# Designing a minibinder for a Haloprofundus DUF7344 protein

The surface covered by the binder is a largely hydrophobic patch on a DUF7344 domain-containing protein from Haloprofundus, formed by helices and loops from near both ends of the chain and rimmed with polar side chains. A 64-residue minibinder lies across it with its first two helices. Nothing here has been tested at the bench: all structures and effects on binding are computed.

Target sequence: MTHDDTRTTEAIPPRVQLNGVFVTLASTTRRWLLLDLIERSPREERTVSEELAAVWGVDRGRVQTQLRHVHLPKLVAAGYVQWDETTGEIRRGPALSEVEPVLQLLDDNADSLPGRWP

Starting binder: PSEVEEFARILVAVVRRLRRSGDPEKRELADFLASQVEELAREEGIGITFEEYAERLDREARRQ

Co-folded model of the target and the binder:
Amino acid sequence: MTHDDTRTTEAIPPRVQLNGVFVTLASTTRRWLLLDLIERSPREERTVSEELAAVWGVDRGRVQTQLRHVHLPKLVAAGYVQWDETTGEIRRGPALSEVEPVLQLLDDNADSLPGRWP
Amino acid sequence: PSEVEEFARILVAVVRRLRRSGDPEKRELADFLASQVEELAREEGIGITFEEYAERLDREARRQ
Repeated sequence: MTHDDTRTTEAIPPRVQLNGVFVTLASTTRRWLLLDLIERSPREERTVSEELAAVWGVDRGRVQTQLRHVHLPKLVAAGYVQWDETTGEIRRGPALSEVEPVLQLLDDNADSLPGRWP
Repeated sequence: PSEVEEFARILVAVVRRLRRSGDPEKRELADFLASQVEELAREEGIGITFEEYAERLDREARRQ
């Protein structure tokens, strides 16, 4: 019963657990998807591909190919996303909560960012 | 410019804004983000300080 009082100090992960997070976030597509999953989970791969293609004015098939072969594998490996390749379902991964504060910080400062955010 | 450089420029802008606020908590956050910009530079093979990398990015932007 007395262990409940120590929960607060254990909630903050060490900085070493965030190693490589900003390399993973260096892609506009990956930032867009993570921000989207924070707001709306689960998502469907084809629908995400259609939305990305519309925003960037590019072919949906090319977007889906890059999403399936480049972006989703990287996000799954980082633990930010869970992806069912058979159904196309994309869900929050167990580590997404660790990067969410970083993404929210950047999103909150979007009006001062160079170029287009995300 | 690469996606890494574009993201680094985004982070530099945020660091500078937080540092201008005068708020100690925002300054601490800015220092954390500055360390992450240095990590991005190291991943690109560039082992310099945040200030030096930010200056380099500024120069590259003017040449474009």

In the starting model, binder helix 1 places Phe7, Ile10 and Leu11 on the patch, with Glu3 and Arg17 at its edges. Helix 2 gathers mainly around the target's Phe22 and Val23. Each trial edits the parent sequence, the best binder so far, and is compared with it.

Trial 1. F7I+L11I scores far below the parent sequence. In helix 1, Phe7 rests against the target's Phe22, Leu25, Ala26, Arg31 and Leu106, and Leu11 shares Phe22 and Leu106. The variant cannot be placed reliably on the target. Isoleucine is hydrophobic too, but it branches close to the backbone and may fit these spaces poorly. Either edit could be responsible.

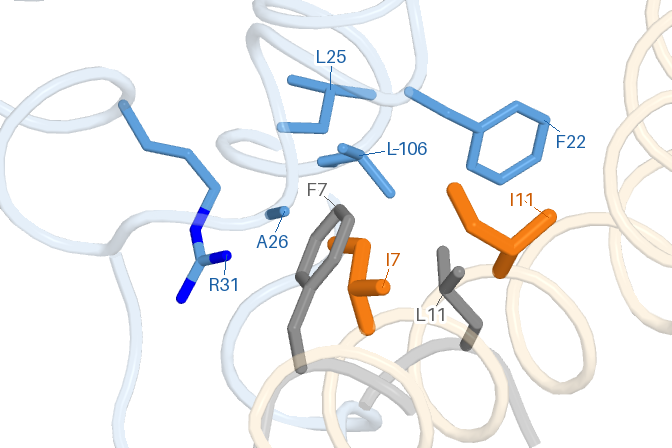
F7I+L11I beside target Phe22, Leu25, Ala26, Arg31 and Leu106, with old side chains gray, new ones orange and target residues blue. Each close-up shows one of several predicted models, with close polar atoms joined by dashes; some don't hold up in repeat predictions, and the text doesn't count them.

Trial 2. For F32N+L33H, predicted affinity falls sharply. These helix 2 neighbors lie against the target, Phe32 on Arg15 and Leu33 on Phe22, and with both replaced no dependable binding arrangement emerges. Polar groups probably substitute badly for this nonpolar surface, though the two effects cannot be separated.

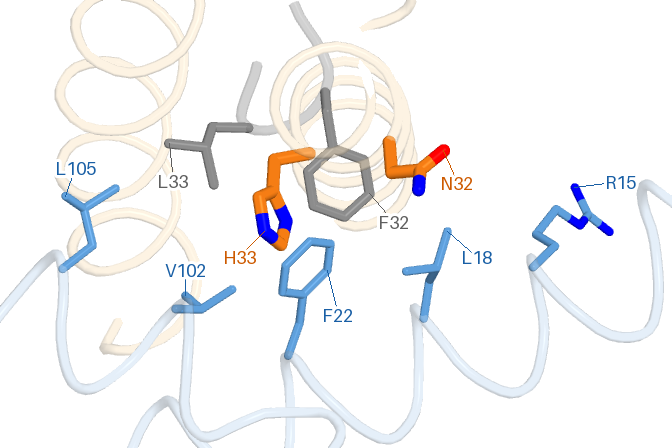
F32N+L33H with target Arg15, Leu18, Phe22, Val102 and Leu105.

Trial 3. E3N is predicted to be deleterious. Glu3, at the start of helix 1, leans on the target's Ser27, whereas the shorter, uncharged asparagine only grazes Ala26. Binder Val14 picks up a contact with target Asn109, but that appears not to compensate.

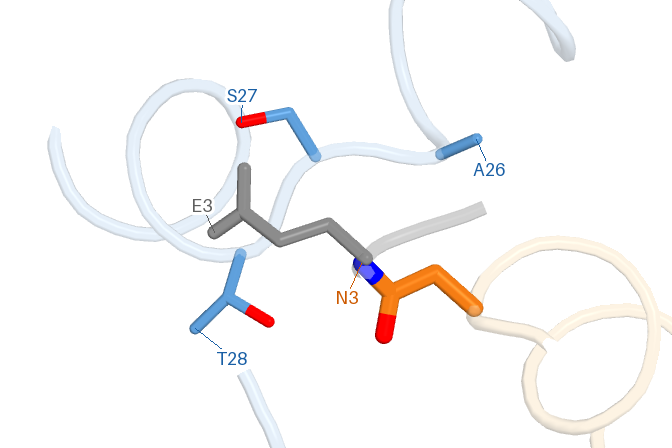
E3N near target Ala26, Ser27 and Thr28.

Trial 4. E3Y brings a large predicted loss. The tyrosine gives up target Ser27 and hardly reaches Ala26, suggesting that a ring finds little use at this polar edge. Elsewhere, binder Val14 settles on target Leu106 and Asn109, and binder Arg17 hydrogen-bonds to that asparagine, while binder Glu43 leaves target Val23. Added contacts do not guarantee a better prediction.

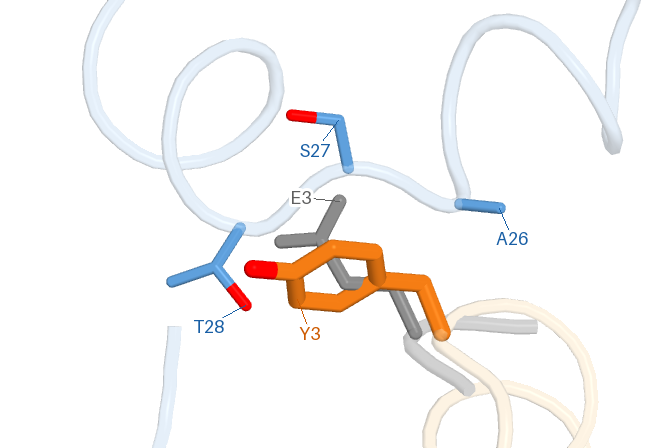
E3Y alongside target Ala26, Ser27 and Thr28.

Trial 5. R9N+F32I is predicted to be neutral. Binder position 9 only brushes the target's Pro114, before and after. Ile32 trades the phenylalanine's contact with target Arg15 for a faint one with target Leu18. Binder Leu40 and Glu43 lose target Phe22 and Val23, respectively, and binder Arg17 gains packing on target Asn109. In this pairing, a smaller hydrophobic residue seems adequate at position 32.

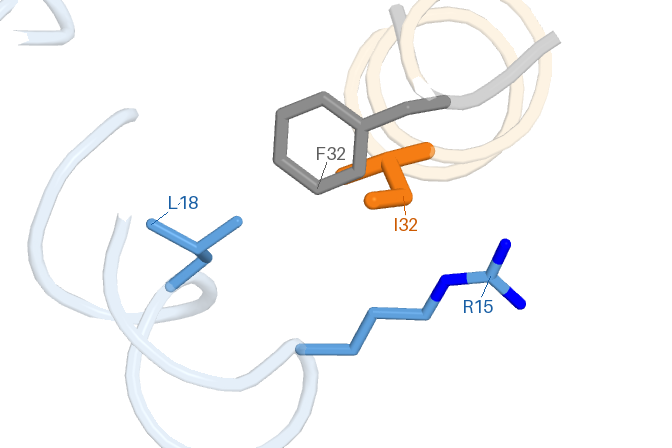
F32I with target Arg15 and Leu18.

Trial 6. E3D scores below the parent sequence. Aspartate keeps both the negative charge and the contact with target Ser27, so the contacts do not explain the drop. Glutamate's extra methylene may position the carboxylate better, and it also suits a helix better.

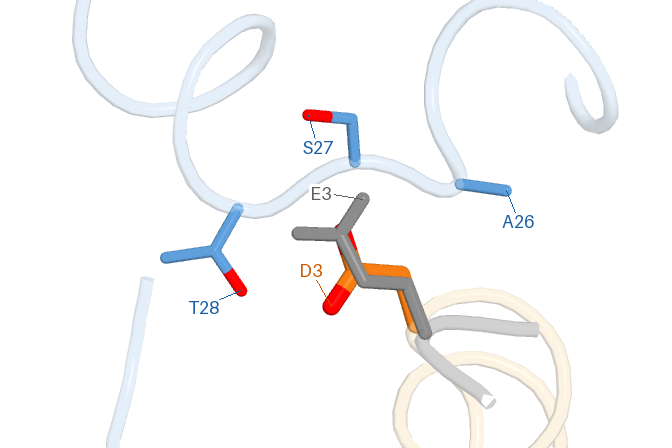
E3D next to target Ala26, Ser27 and Thr28.

Trial 7. With F7M, predicted affinity is essentially unchanged. Methionine meets the same target residues as Phe7, from Phe22 to Leu106, so a long, flexible hydrophobic chain can apparently stand in for the ring. Binder Val14 gains target Asn109, while binder Leu11 loses target Leu106 and binder Arg17 loses its hydrogen bond to target Ser112. The parent sequence keeps Phe7.

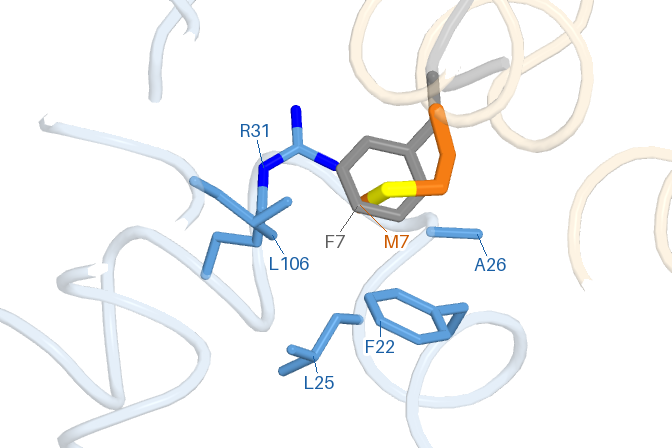
F7M among target Phe22, Leu25, Ala26, Arg31 and Leu106.

Trial 8. L11Y+V14G is computed to be strongly unfavorable. In the parent, Leu11 sits on target Phe22 and Leu106, and Val14, a turn along helix 1, skims target Leu106, Asn109 and Leu113. The variant's placement is uncertain. Tyrosine may crowd the interface, glycine may loosen the helix, or both.

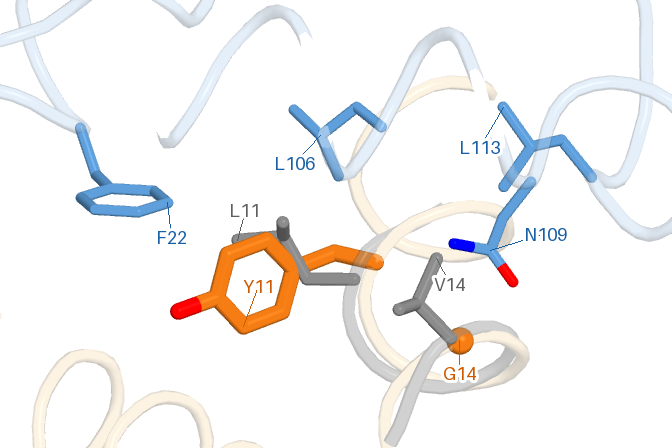
L11Y+V14G laid onto the parent's pose, with target Phe22, Leu106, Asn109 and Leu113.

Trial 9. Predicted affinity falls steeply with E3H. Where glutamate touches target Ser27, histidine leaves the whole binder without a trustworthy position. Together with the asparagine, tyrosine and aspartate results, this suggests that the site favors both the reach and the charge of glutamate.

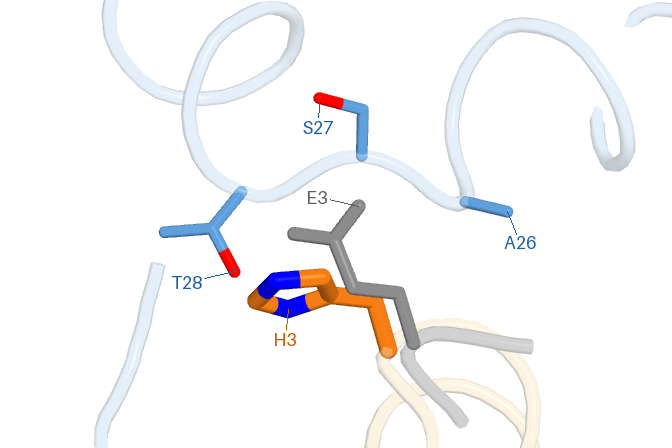
E3H by target Ala26, Ser27 and Thr28.

Trial 10. I10M gives a predicted gain. Like isoleucine, the methionine in helix 1 lies against Leu113, Pro114 and Trp117 in the target's C-terminal loop. With the partners unchanged, the benefit may come from an unbranched chain molding itself to them more closely. Binder Arg17 adds a hydrogen bond to target Asn109, and binder Leu29 loses target Leu105. I10M enters the parent sequence.

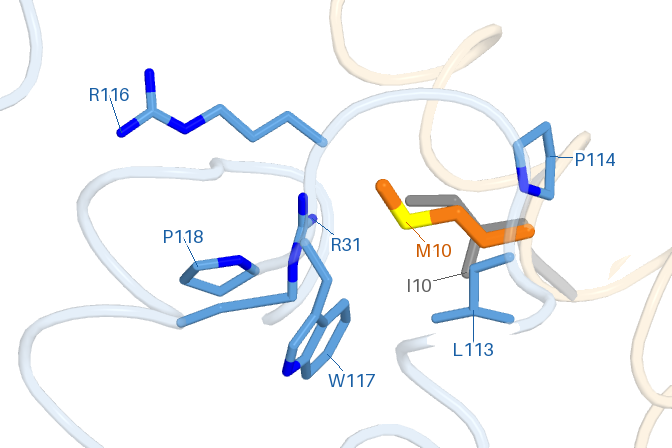
I10M with target Leu113, Pro114, Trp117 and their neighbors.

Trial 11. E3Y+R17E scores far below the new parent sequence. In this parent, Glu3 hydrogen-bonds to the backbone of target Thr28, a bond that tyrosine exchanges for packing on Ala26. Binder Arg17 hydrogen-bonds to target Asn109 and Ser112, which glutamate scarcely touches. The charge reversal also falls near target Asp111, the arginine's salt-bridge partner in the starting model. Since E3Y alone already carries a large predicted loss, the share due to R17E is unknown.

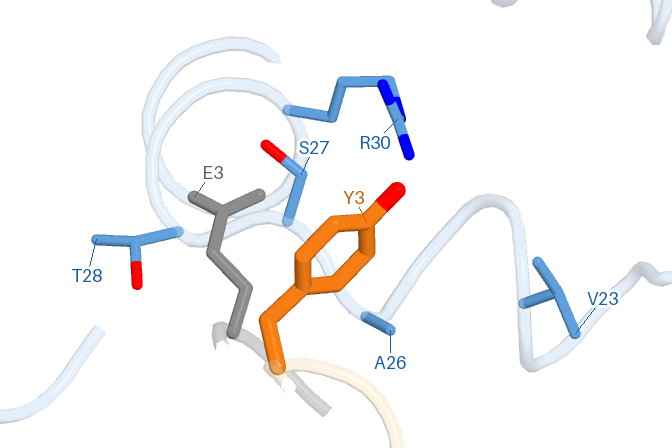
E3Y near target Ala26, Ser27, Thr28 and Arg30.

Trial 12. V4A+F32E is predicted to be deleterious. Binder position 4 is only marginally in touch with target Ala26, as either residue. Phe32 now lies on the target's Leu18 and Phe22, while glutamate finds no lasting partner. Binder Leu33 also loses target Phe22, and binder Glu3 loses its Thr28 bond. A charge facing hydrophobic residues is the likelier cause, although V4A is not tested separately.

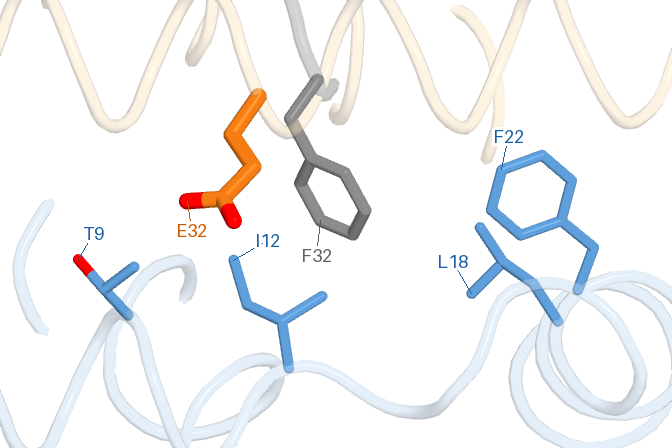
F32E with target Thr9, Ile12, Leu18 and Phe22.

Trial 13. Predicted affinity rises with Q36K. In helix 2, both glutamine and lysine rest on the target's Phe22. Lysine's long hydrocarbon stem may suit the ring while leaving its charged tip free for polar partners. The contacts offer no clear explanation, however: binder Phe32 and Leu33 come off Phe22, and binder Glu3 loses its bond to the target Thr28 backbone. Q36K is carried forward alongside I10M.

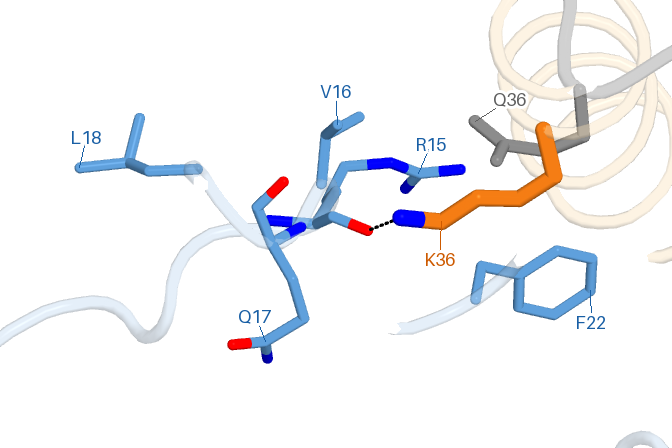
Q36K beside target Arg15, Leu18 and Phe22.

Trial 14. F32Q produces a large predicted loss. Phe32 merely grazes target Val102 in this parent, yet with glutamine, which holds no stable target contact, the binder shifts. Binder Leu40 and Glu43 both leave target Val23. This single edit supports what the earlier pairs suggest: position 32 favors a hydrophobic residue, perhaps to help seat helix 2 even when its direct contact is slight.

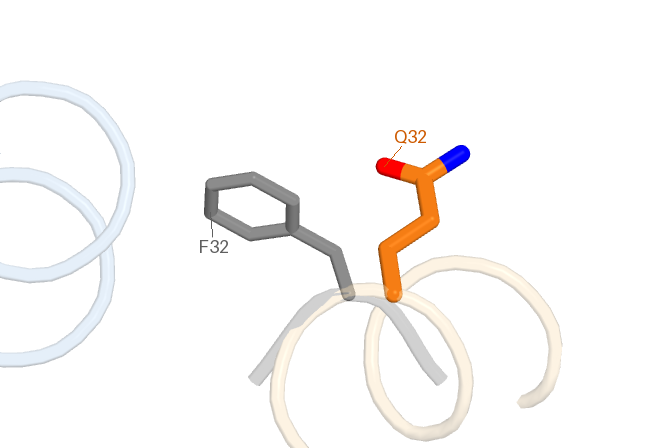
F32Q with the old binder laid onto the new pose, and no target residue close enough to draw.

Trial 15. E39K is computed to be highly unfavorable. In helix 2, Glu39 is just within reach of target Phe22, and lysine instead brushes target Leu18. Binder Leu40 and Glu43 lose target Val23, although binder Val14 and Leu18 gain target Leu106 and Leu105, respectively. A positive charge one turn from the binder's own Lys36 may unsettle this part of the helix.

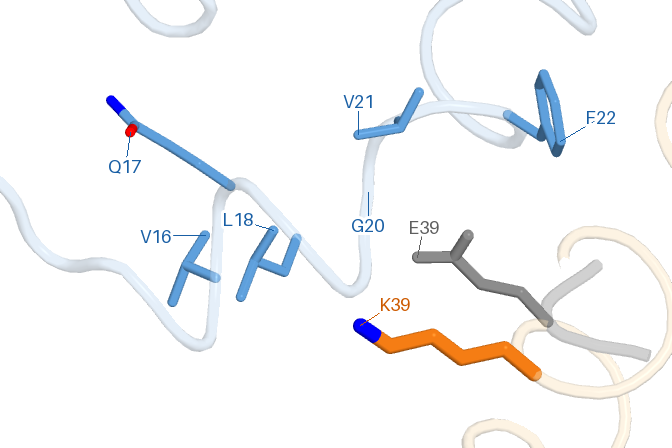
E39K near target Val16, Leu18, Val21 and Phe22.

Trial 16. D23S scores about level with the parent sequence. The position lies in the loop between binder helices 1 and 2, where neither aspartate nor serine keeps contact with the target, which probably explains the indifference. Asp23 stays.

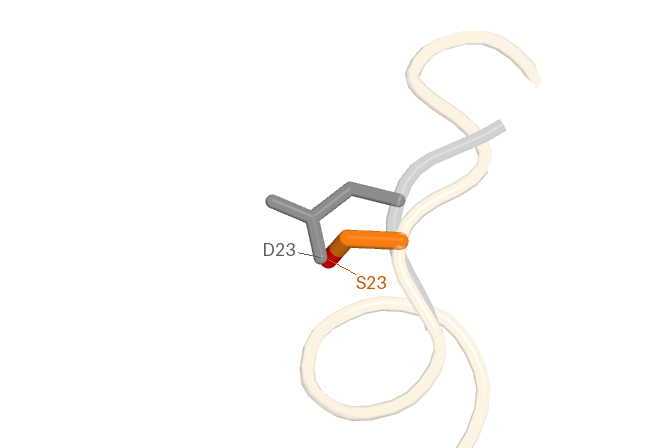
D23S in the binder loop, with no target residue near enough to show.

Trial 17. F7A is predicted to be severely deleterious. Alanine removes the ring that spans target Phe22, Leu25, Ala26, Arg31 and Leu106, and the binder no longer docks convincingly. Since methionine is tolerated here, the requirement appears to be enough hydrophobic bulk to fill the space.

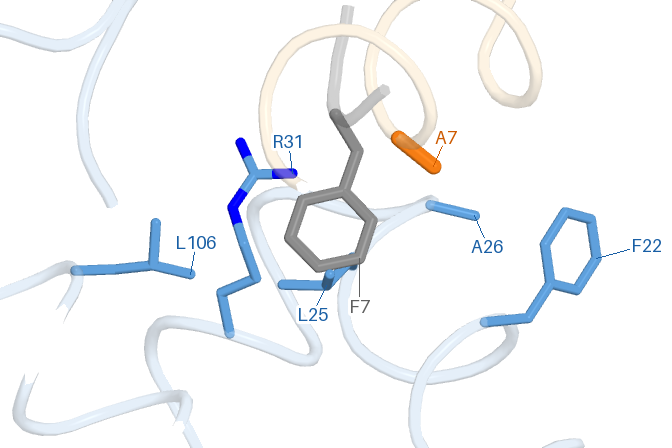
F7A facing target Phe22, Leu25, Ala26, Arg31 and Leu106.

Trial 18. L18F+E39Y scores above the parent sequence. In helix 1, binder Leu18 hardly meets target Leu105, whereas phenylalanine lies against both Leu105 and Asn109. In helix 2, Tyr39 replaces glutamate's marginal contact with packing on target Asn19 and Val23. Binder Phe32 and Leu33 return to target Phe22, though binder Leu40 leaves it. Both rings plausibly cover surface that was underused, but neither can be credited alone. Both edits are kept.

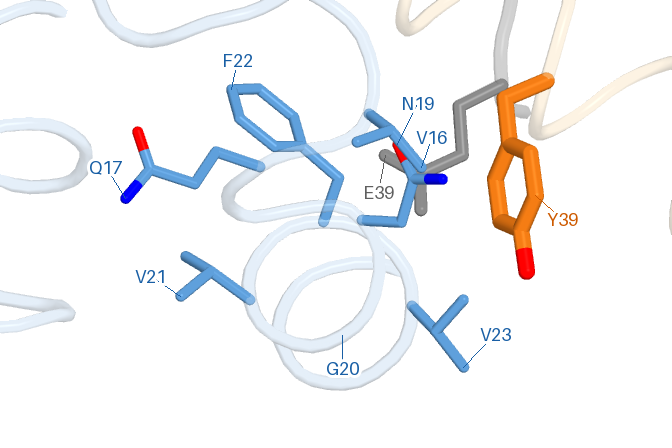
E39Y with target Asn19, Phe22, Val23 and nearby residues.

The best design overall carries I10M+L18F+Q36K+E39Y. It scores far above the starting binder, and its interface is modelled with confidence.

Final binder: PSEVEEFARMLVAVVRRFRRSGDPEKRELADFLASKVEYLAREEGIGITFEEYAERLDREARRQ

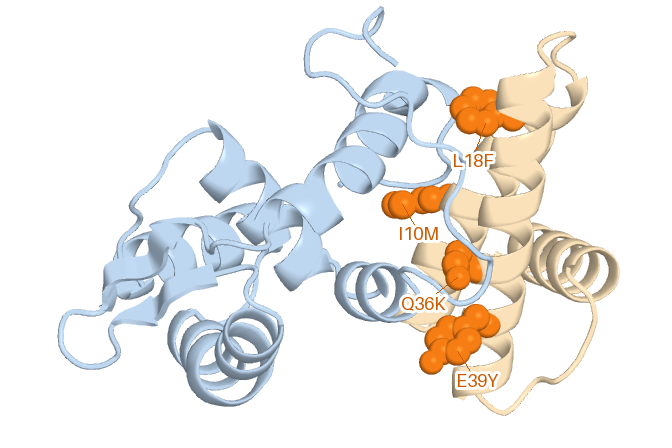
The final complex, with the target pale blue, the binder pale orange and side chains that differ from the start as orange spheres.

The predictions favor a hydrophobic center built around the target's Phe22. Binder position 7 needs a large nonpolar side chain, phenylalanine or methionine, and position 10 prefers methionine to isoleucine against target Leu113, Pro114 and Trp117. Position 32 should stay hydrophobic, and in the final model its phenylalanine meets target Ile12, Leu18 and Phe22. Binder Leu11 and Leu33 also rest on Phe22 and seem worth keeping, though each is changed only in a paired edit.

At the rim, the predictions favor long polar side chains. In the final model, binder Glu3 hydrogen-bonds to target Thr28, and binder Lys36 lies on target Phe22 while hydrogen-bonding to Asn19 and the Arg15 backbone. Binder Arg17, never edited alone, bonds to target Asn109 and Ser112 and forms a salt bridge with Asp111. Aromatic residues at binder positions 18 and 39 are favored as a pair, extending the interface over target Leu105 and Asn109 on one side and Asn19 and Val23 on the other. The changes to avoid are replacing Glu3, shrinking position 7 to alanine, making position 32 polar or charged, and placing lysine at position 39.